# Fitting a minibinder to a Halobacteriales transcriptional regulator

The target is a transcriptional regulator from the Halobacteriales, an order of salt-loving archaea, and the sequence used here may be just one domain of it. The site lies mainly along helices near its C-terminus and takes in the loop between them. The binder is a helical miniprotein of 76 residues.

Target sequence: MSPDQSDPDTTSAESDLPSFKTISQSLGKPRKELLTTFLESGRSVMNTAQLREHTTVARGSTLHHLEKLVEWGLVVEEDGREYHGRGGRDARTWALTDRGEQFCADHLGAPLSEFVSPEDVAELNAEVTEAMERVSEIENDLAAVLEAVADIGESTGYISNETATGLRKKSQRRN

Starting binder sequence: SALAERFDRIADYISIIRDFLPPFSDVDDLERVLRAVRSIFRRLDEAGSNSRDVRAIKRLLRGLIRDLEEMIRERR

Predicted complex (target, then binder):
């Protein structure tokens, strides 16, 4: 028995998808290799030729296994095409779904936050710089709290002048 | 790395603040510190990172917040 809140334009009744436990028991080497290829490439979208090149899956079986991963809700076929010198069926593109990313994180040891498209390398560099700036702001604010604690403690007599001076020096230290 | 050094200093500051707060008796002083620490926690949480270092700092900040809340409750 499943809830009736499915979207009218989709084929998915998510209650029909197998559990991750059932999937992991049935996964098999070819499908594990396909999922691992998404993880190791650092790409969330790959075409059939790319997937075939990076696995030991038999050439005639690659689409079969991809379609099974789609049936399990772990992979979706994208509308776009990505060429490596060939068109047609090898240019079809595939991506991990949110469910597929979660399965890989739970059963293949990949954190979901590590899926980064290679096309976004410049954006990644900017995000790292911004993250460092935010951490620096947090550090500065905590140093200010420490100075306030030193000031309050010294003015009330709970912290000696010598100790308060040491705390202020520590809060102002640069490395 | 420069980022790792910043996380280490952040953890050190939190530890030192926790060590020096217990003698404070003025609730207004404790509330000012608590507001500042809560603001810091929220900004770190808004960054959305799930890295091990960020989770460790958030855990330390939550501990400091709990200590401050308890100190304030005891002194009212």
């Amino acid at each position: 028995m499943s809830p009736d809140q499915s979207d009218p334009d989709t084929t998915s009744a998510e209650s029909d998808l197998p559990s991750f436990k059932t999937i992991s028991q049935s996964l098999g080497k070819p499908r594990k290799e396909l999922l691992t290829t998404f993880l190791e490439s650092g790409r969330s979208v790959m075409n059939t030729a790319q997937l075939r090149e990076h696995t030991t899956v038999a050439r005639g079986s690659t689409l079969h296994h991809l379609e099974k991963l789609v049936e399990w809700g772990l992979v979706v076929e994208e509308d776009g095409r990505e060429y490596h010198g060939r068109g047609g069926r090898d240019a079809r593109t595939w991506a991990l779904t949110d469910r597929g990313e979660q399965f890989c994180a739970d059963h293949l040891g990949a954190p979901l936050s590590e899926f980064v498209s290679p096309e976004d390398v410049a954006e990644l560099n900017a995000e790292v710089t911004e993250a460092m700036e935010r951490v620096s702001e947090i550090e500065n604010d905590l140093a200010a709290v420490l100075e306030a604690v030193a000031d309050i403690g010294e003015s009330t007599g709970y912290i000696s002048n010598e100790t308060a001076t040491g705390l202020r020096k520590k809060s102002q230290r640069r490395n | 790395s420069a980022l790792a050094e910043r996380f280490d200093r952040i953890a050190d500051y939190i530890s030192i603040i926790r060590d020096f707060l217990p003698p404070f008796s003025d609730v207004d002083d404790l509330e000012r510190v608590l507001r500042a620490v809560r603001s810091i926690f929220r900004r770190l949480d808004e960054a959305g990172s799930n890295s091990r270092d960020v989770r460790a700092i958030k855990r330390l900040l939550r501990g400091l917040i709990r200590d401050l809340e308890e100190m304030i409750r005891e002194r009212r």

Every structure and every effect on binding described here is a computational prediction, not a measurement.

In the starting model, binder helix 1 runs from target M132 and V135, past E139, L142 and L146, to the loop holding Y158. Binder helix 2 lies alongside, meeting target I138, D141 and I152. Each variant is built on the baseline, meaning the best design so far, and compared with it. Its substitutions are carried forward only if it becomes the new baseline.

## The acidic residues and the target loop

With R6K, the predicted association of the binder with the target improves. Near the start of helix 1, binder R6 lies against target V135 and E139 and forms a salt bridge with E139. Lysine preserves all of this while reaching M132 and hydrogen bonding to S136. Binder R9 also picks up target N175. The charge is unchanged, so the benefit plausibly comes from a slimmer side chain that fits this spot more closely. R6K enters the baseline.

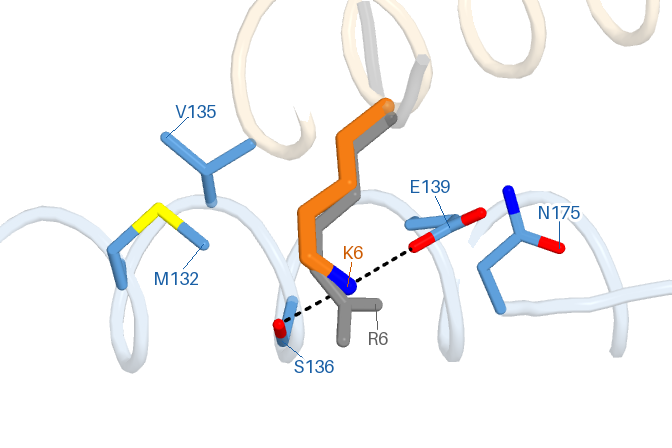
R6K beside target M132, V135, S136 and E139, with the old side chain in gray, the new one in orange and target residues in blue. Each close-up shows one of several predicted models, with close polar atoms joined by dashes; the description keeps to bonds found in a majority of the models.

The F20N+D29Y variant is predicted to engage the target less strongly than the baseline does. Binder F20, late in helix 1, rests on target I159, T163 and L167, whereas asparagine reaches only L167. In helix 2, Y29 touches target I152 just as D29 does. Nearby, binder F24 loses V149 and I152, although P22 gains Y158. A small polar residue in largely hydrophobic surroundings is a likely cost, but the pair does not separate the two effects.

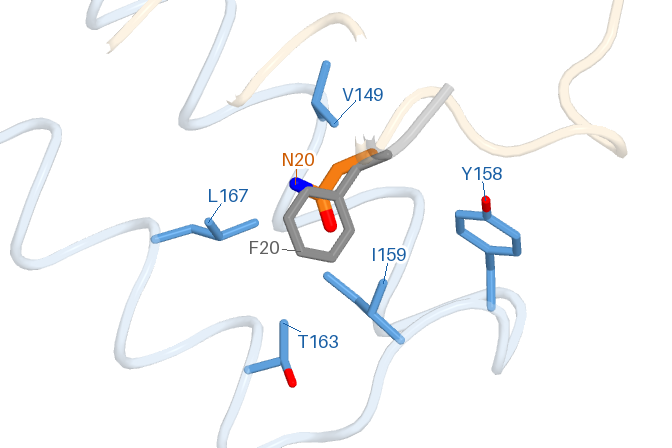
F20N with target V149, Y158, I159, T163 and L167.

If the binder is given K6H+I17H+P23M, it is expected to bind the target far worse. The variant has no reliable modelled placement, so we can reason only from what is replaced. In the baseline, K6 pairs with target E139, I17 sits on V145 and L146, and P23 meets Y158 through packing and a backbone hydrogen bond. Histidine is usually uncharged and fairly polar, so it may be a poor stand-in for both lysine and isoleucine. All three changes lie in helix 1, and none can be singled out.

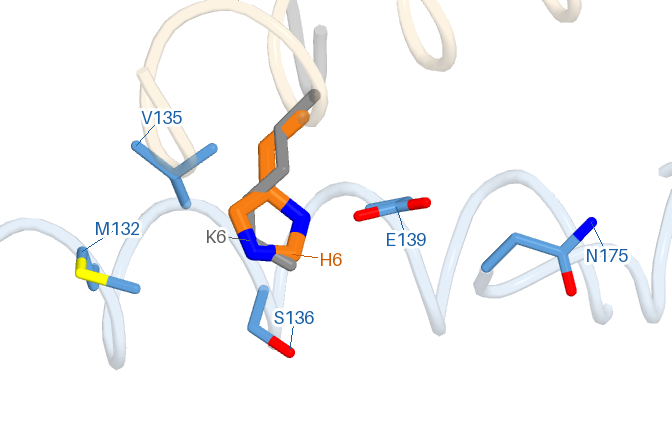
K6H with target M132, V135, S136 and E139.

With R43M, the computed association deteriorates sharply. Binder R43, in helix 2, leans on target I138 and forms a salt bridge with D141. Methionine keeps the I138 contact, and neighbouring L44 gains one, but the bridge disappears. Because this is a single substitution, it is good evidence that position 43 contributes charge: a long nonpolar chain apparently cannot compensate for leaving D141 without this partner.

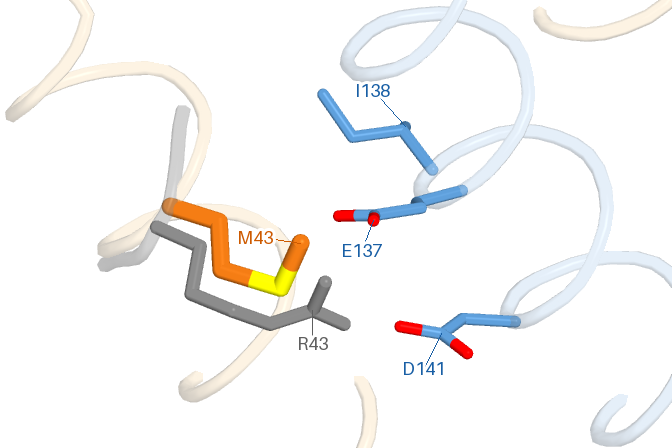
R43M with target E137, I138 and D141.

The K6E variant engages the target much less strongly than the baseline in the prediction. Of the contacts made by binder K6, glutamate retains only target V135. The M132 packing and S136 hydrogen bond vanish, and the salt bridge with E139 gives way to a close approach of like charges. Taken with R6K, this suggests that position 6 needs a positive charge, with side-chain shape refining the fit.

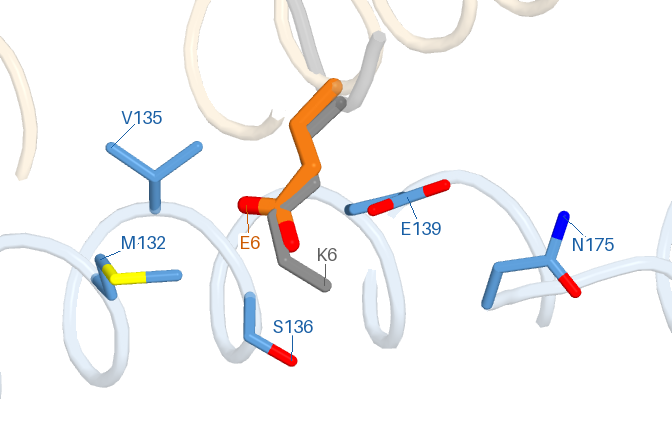
K6E with target M132, V135, S136 and E139.

## The middle of helix 1

If the binder is given I10V, it will likely bind worse, according to the model. Binder I10 lies across target I138, E139 and L142. Valine, shorter by one carbon, still meets E139 and L142 but no longer reaches I138. Binder K6 also loses its packing against E139. Both isoleucine and valine are branched and hydrophobic, so the difference probably reflects how fully each fills the space.

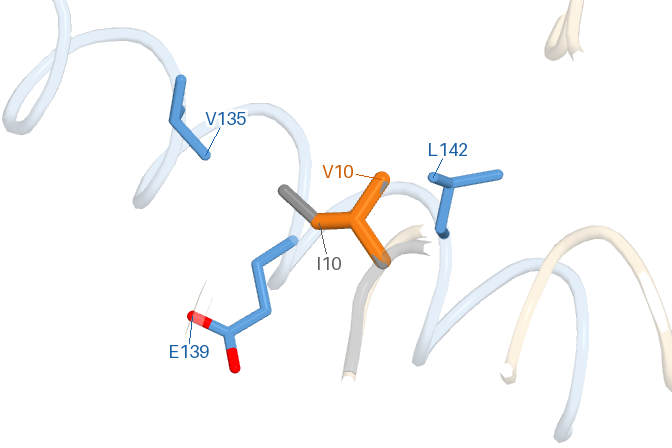
I10V with target V135, E139 and L142, the old binder laid onto the new pose.

With R9L+Y13F+I17V, the predicted association deteriorates greatly. Leucine at binder position 9 still touches target E139 but cannot form the salt bridge that R9 makes. F13 keeps the packing of Y13 on L142, A143, L146, K170 and S171, without the hydrogen bond to the K170 backbone. V17 meets V145 and L146, as I17 does, with less bulk. Farther along, binder F20 loses I159 and F24 loses G153. The missing bridge and the smaller residue at 17 are reasonable suspects, but no substitution is isolated here.

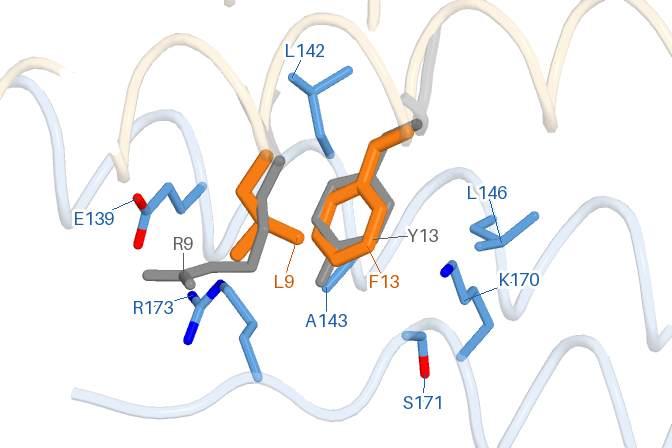
Y13F and R9L with target E139, L142, A143, L146, K170, S171 and R173.

The F7M+R9K variant is computed to engage the target less strongly than the baseline. Binder F7 rests on target V135, which methionine only grazes. K9 stays against E139 but lacks the salt bridge of R9 and its reach to R174 and N175. New contacts, including binder D26 with Y158 and R32 with I152, evidently do not make up the difference. Either substitution could be responsible. Notice, though, that conserving a charge does not guarantee conserving a salt bridge.

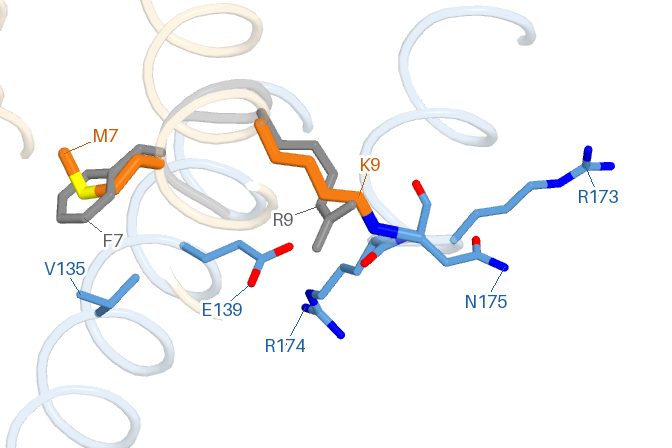
R9K and F7M with target V135, E139, R173, R174 and N175.

Given Y13A+I17S+P23F, the binder is predicted to bind far worse. The model cannot settle on how the partners meet. In the baseline, Y13 and I17 together cover target L142, A143, V145 and L146, and P23 lies against Y158. Alanine and serine remove most of that central hydrophobic bulk, while phenylalanine puts a large ring near the end of the helix. Stripping the centre is a plausible explanation, though P23F may contribute.

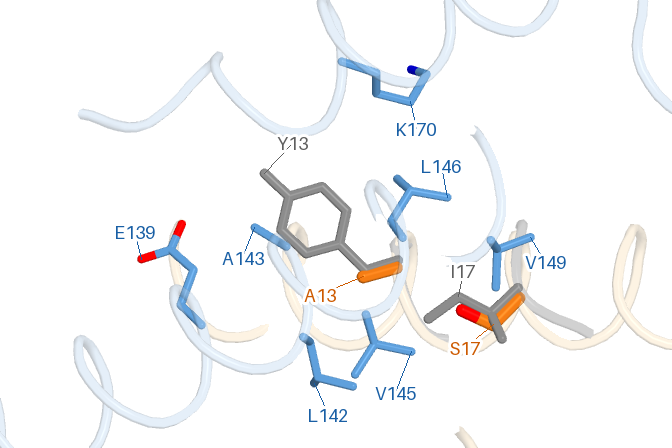
Y13A and I17S with target L142, A143, V145, L146 and K170, the variant laid onto the earlier design's pose.

With D12F, the modelled association deteriorates. Binder D12 forms a salt bridge with target K170. Phenylalanine can lie against the lysine but offers no opposite charge, and binder P23 also loses its packing on Y158. As with R43M, replacing a charge pair with nonpolar contact appears to be a poor exchange.

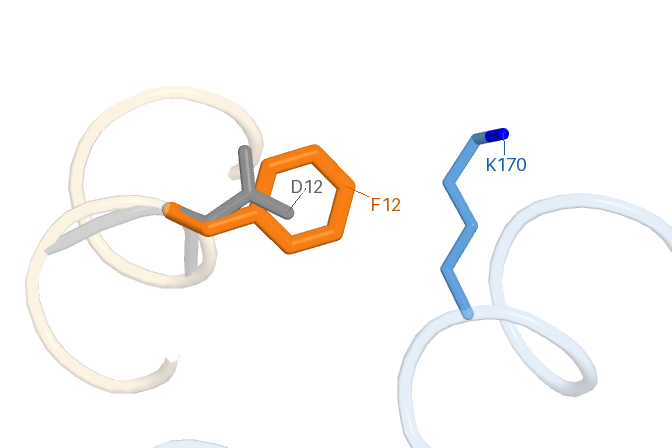
D12F with target K170, the old binder laid onto the new pose.

## The end of helix 1 and the face of helix 2

The F20L+R43K variant is predicted to engage the target more strongly than the baseline does. Binder L20 keeps target I159 and L167 and trades T163 for V149, which L21 now touches too. K43 retains the I138 packing and D141 salt bridge of R43 and adds a bridge to E137. Unlike the earlier asparagine and methionine, these replacements preserve the character of each position, hydrophobic at 20 and positive at 43. Either or both may supply the gain, and both enter the baseline.

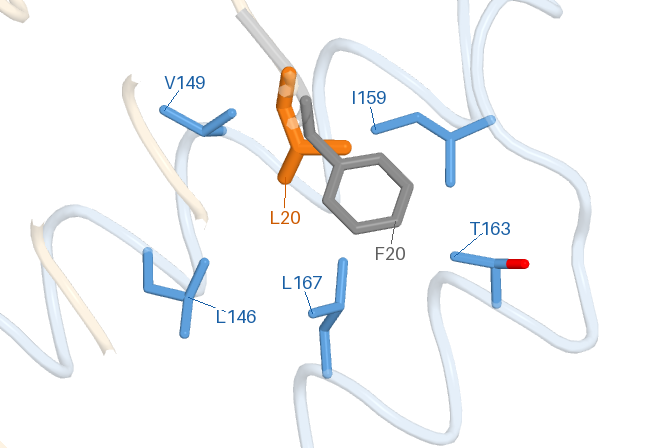
F20L with target L146, V149, I159, T163 and L167.

If the binder is given Y13F+P23A+A47L, it is expected to bind better. Binder F13 gives up the hydrogen bond of Y13 to the target K170 backbone but keeps the ring on L142, A143, L146 and S171, and packs against K170. Binder R9 now hydrogen bonds to the backbone of K170 and S171, perhaps taking over the polar role. A23 still touches Y158, while its backbone hydrogen bond moves to T156. In helix 2, L47 settles against target R134, which alanine scarcely reaches.

Some contacts are lost, including binder I10 with I138 and L20 with I159, and the credit cannot be divided among the substitutions. Still, the tyrosine hydroxyl appears dispensable here, which makes Y13F a less likely culprit in R9L+Y13F+I17V. All three new substitutions join the baseline.

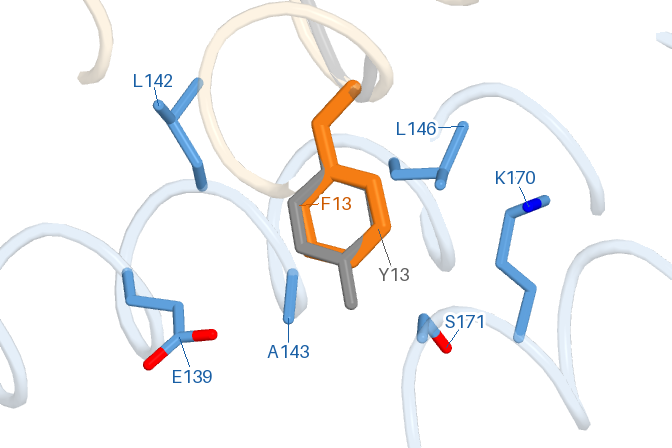
Y13F with target E139, L142, A143, L146, K170 and S171, the old binder laid onto the new pose.

With D29Q, the predicted association holds about steady. Glutamine at this helix 2 position touches target I152 as aspartate does, and the backbone hydrogen bond from binder A23 to T156 drops out with little apparent cost. A hydrophobic partner such as I152 has no use for a negative charge, which may explain the tolerance. The baseline keeps D29.

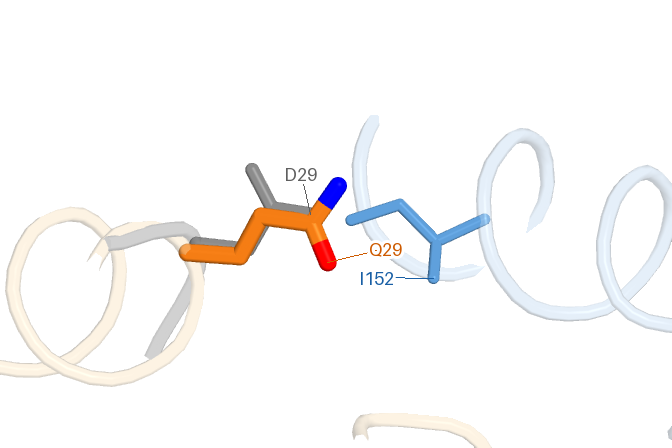
D29Q with target I152.

## The hydrophobic strip and its margins

The L3E+I16T+K43S variant engages the target less strongly than the baseline in the computation. At the start of helix 1, binder E3 keeps target M132 but loses the V135 contact of L3. T16 keeps L146 and L167 but falls short of K170, which I16 reaches. S43 stays on I138 without the salt bridges to E137 and D141. Each change removes something, so the blame cannot be assigned. The lost charge echoes R43M, although the contacts do not explain why this decline is milder.

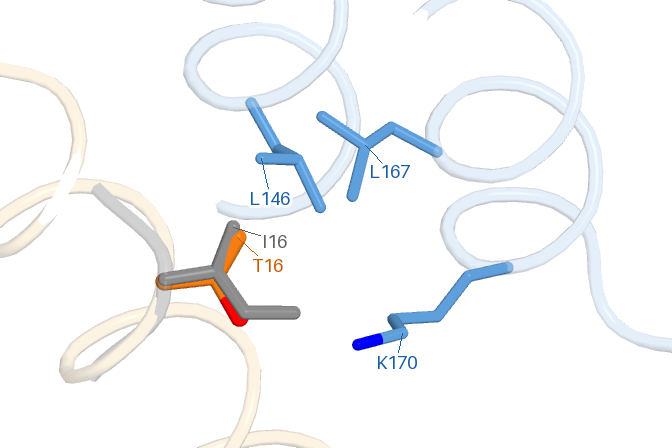
I16T with target L146, L167 and K170, the old binder laid onto the new pose.

If the binder is given I17F+F24Y, it is predicted to bind far worse. Binder F17 actually touches more of the target than I17, adding L142 and V149 to V145 and L146. In the loop after helix 1, Y24 meets V149 and I152 just as F24 does. Meanwhile, binder L20 loses Y158 and A23 loses its hydrogen bond to T156. These changes do not readily explain so large a drop. The ring at 17 may crowd the interface, or the hydroxyl at 24 may sit badly among nonpolar groups.

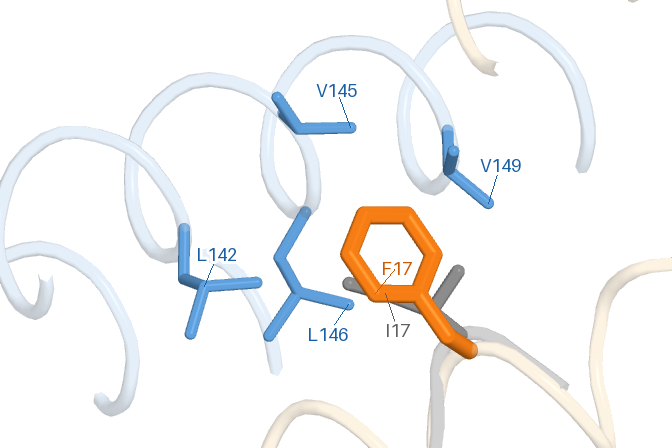
I17F with target L142, V145, L146 and V149.

With R9M+F13D+I40R, the predicted association deteriorates severely, and no trustworthy arrangement of the complex emerges. In the baseline, binder R9 bridges to target E139 and hydrogen bonds to the backbone of K170, S171 and R173, which methionine cannot reproduce. F13 covers L142, A143 and L146, while I40 in helix 2 lies on D141 and L142. Aspartate and arginine would therefore bring charges against L142 from both helices. Burying charge is generally costly, but the individual effects remain unresolved.

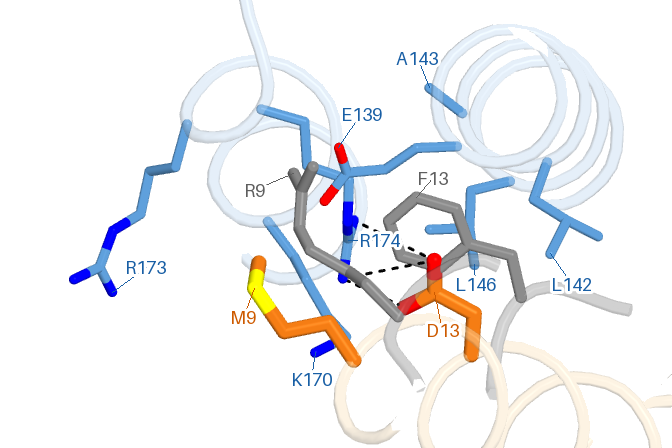
F13D and R9M with target E139, L142, A143, L146, K170 and R173.

The R52K variant is computed to engage the target about as strongly as the baseline. Binder R52, in helix 3, only brushes target H54, and lysine makes no persistent contact. The position seems too peripheral for this swap to matter, and the baseline keeps arginine.

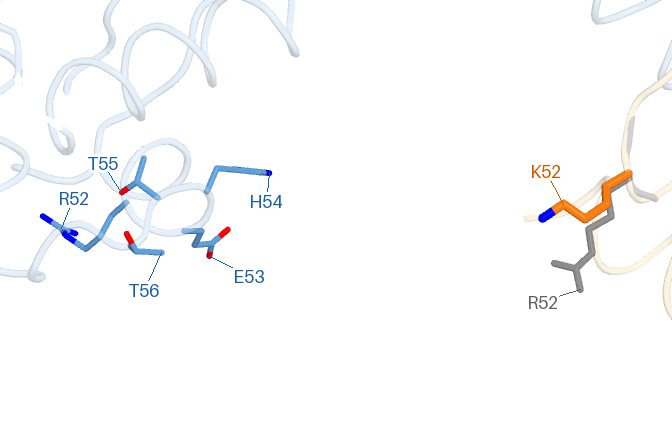
Binder substitution R52K with the target's own R52, E53, H54, T55 and T56.

## The whole interface

The best design overall carries R6K+Y13F+F20L+P23A+R43K+A47L. It is predicted to bind far better than the starting binder, and its interface is modelled with confidence.

Final binder sequence: SALAEKFDRIADFISIIRDLLPAFSDVDDLERVLRAVRSIFRKLDELGSNSRDVRAIKRLLRGLIRDLEEMIRERR

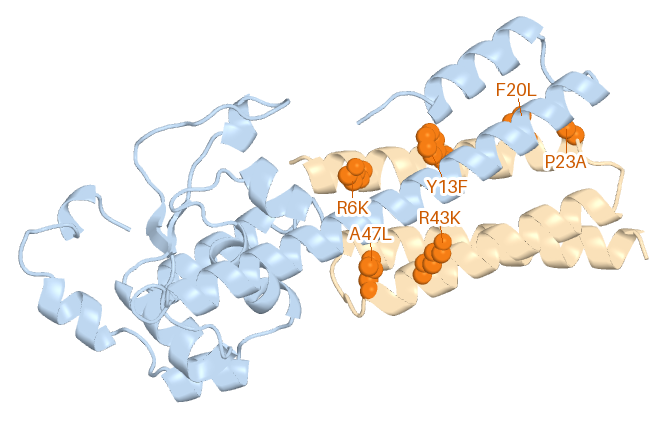
The final complex, with the target in pale blue, the binder in pale orange and side chains that differ from the start as orange spheres.

The predictions favor a continuous hydrophobic face against target L142, V145, L146 and V149. Binder I10, F13, I16, I17, L20 and F24 supply it, with I40 alongside and L3 and F7 extending it to V135. Size appears to matter: isoleucine is preferred to valine at 10, an aromatic ring suits 13, and every variant replacing I17 fares much worse, though always with other changes present. A23 and L47 fit the margins, but their individual value is untested.

Around that face, the predictions favor matched charges, most clearly at binder positions 6, 12 and 43. Lysine at 6 and arginine at 9 pair with target E139, lysine at 43 with E137 and D141, and aspartate at 12 with K170. Positions 29 and 52 tolerate conservative changes. The predictions argue against placing an acid beside E139, trading salt bridges for nonpolar contact, and putting small polar or charged residues into the hydrophobic centre.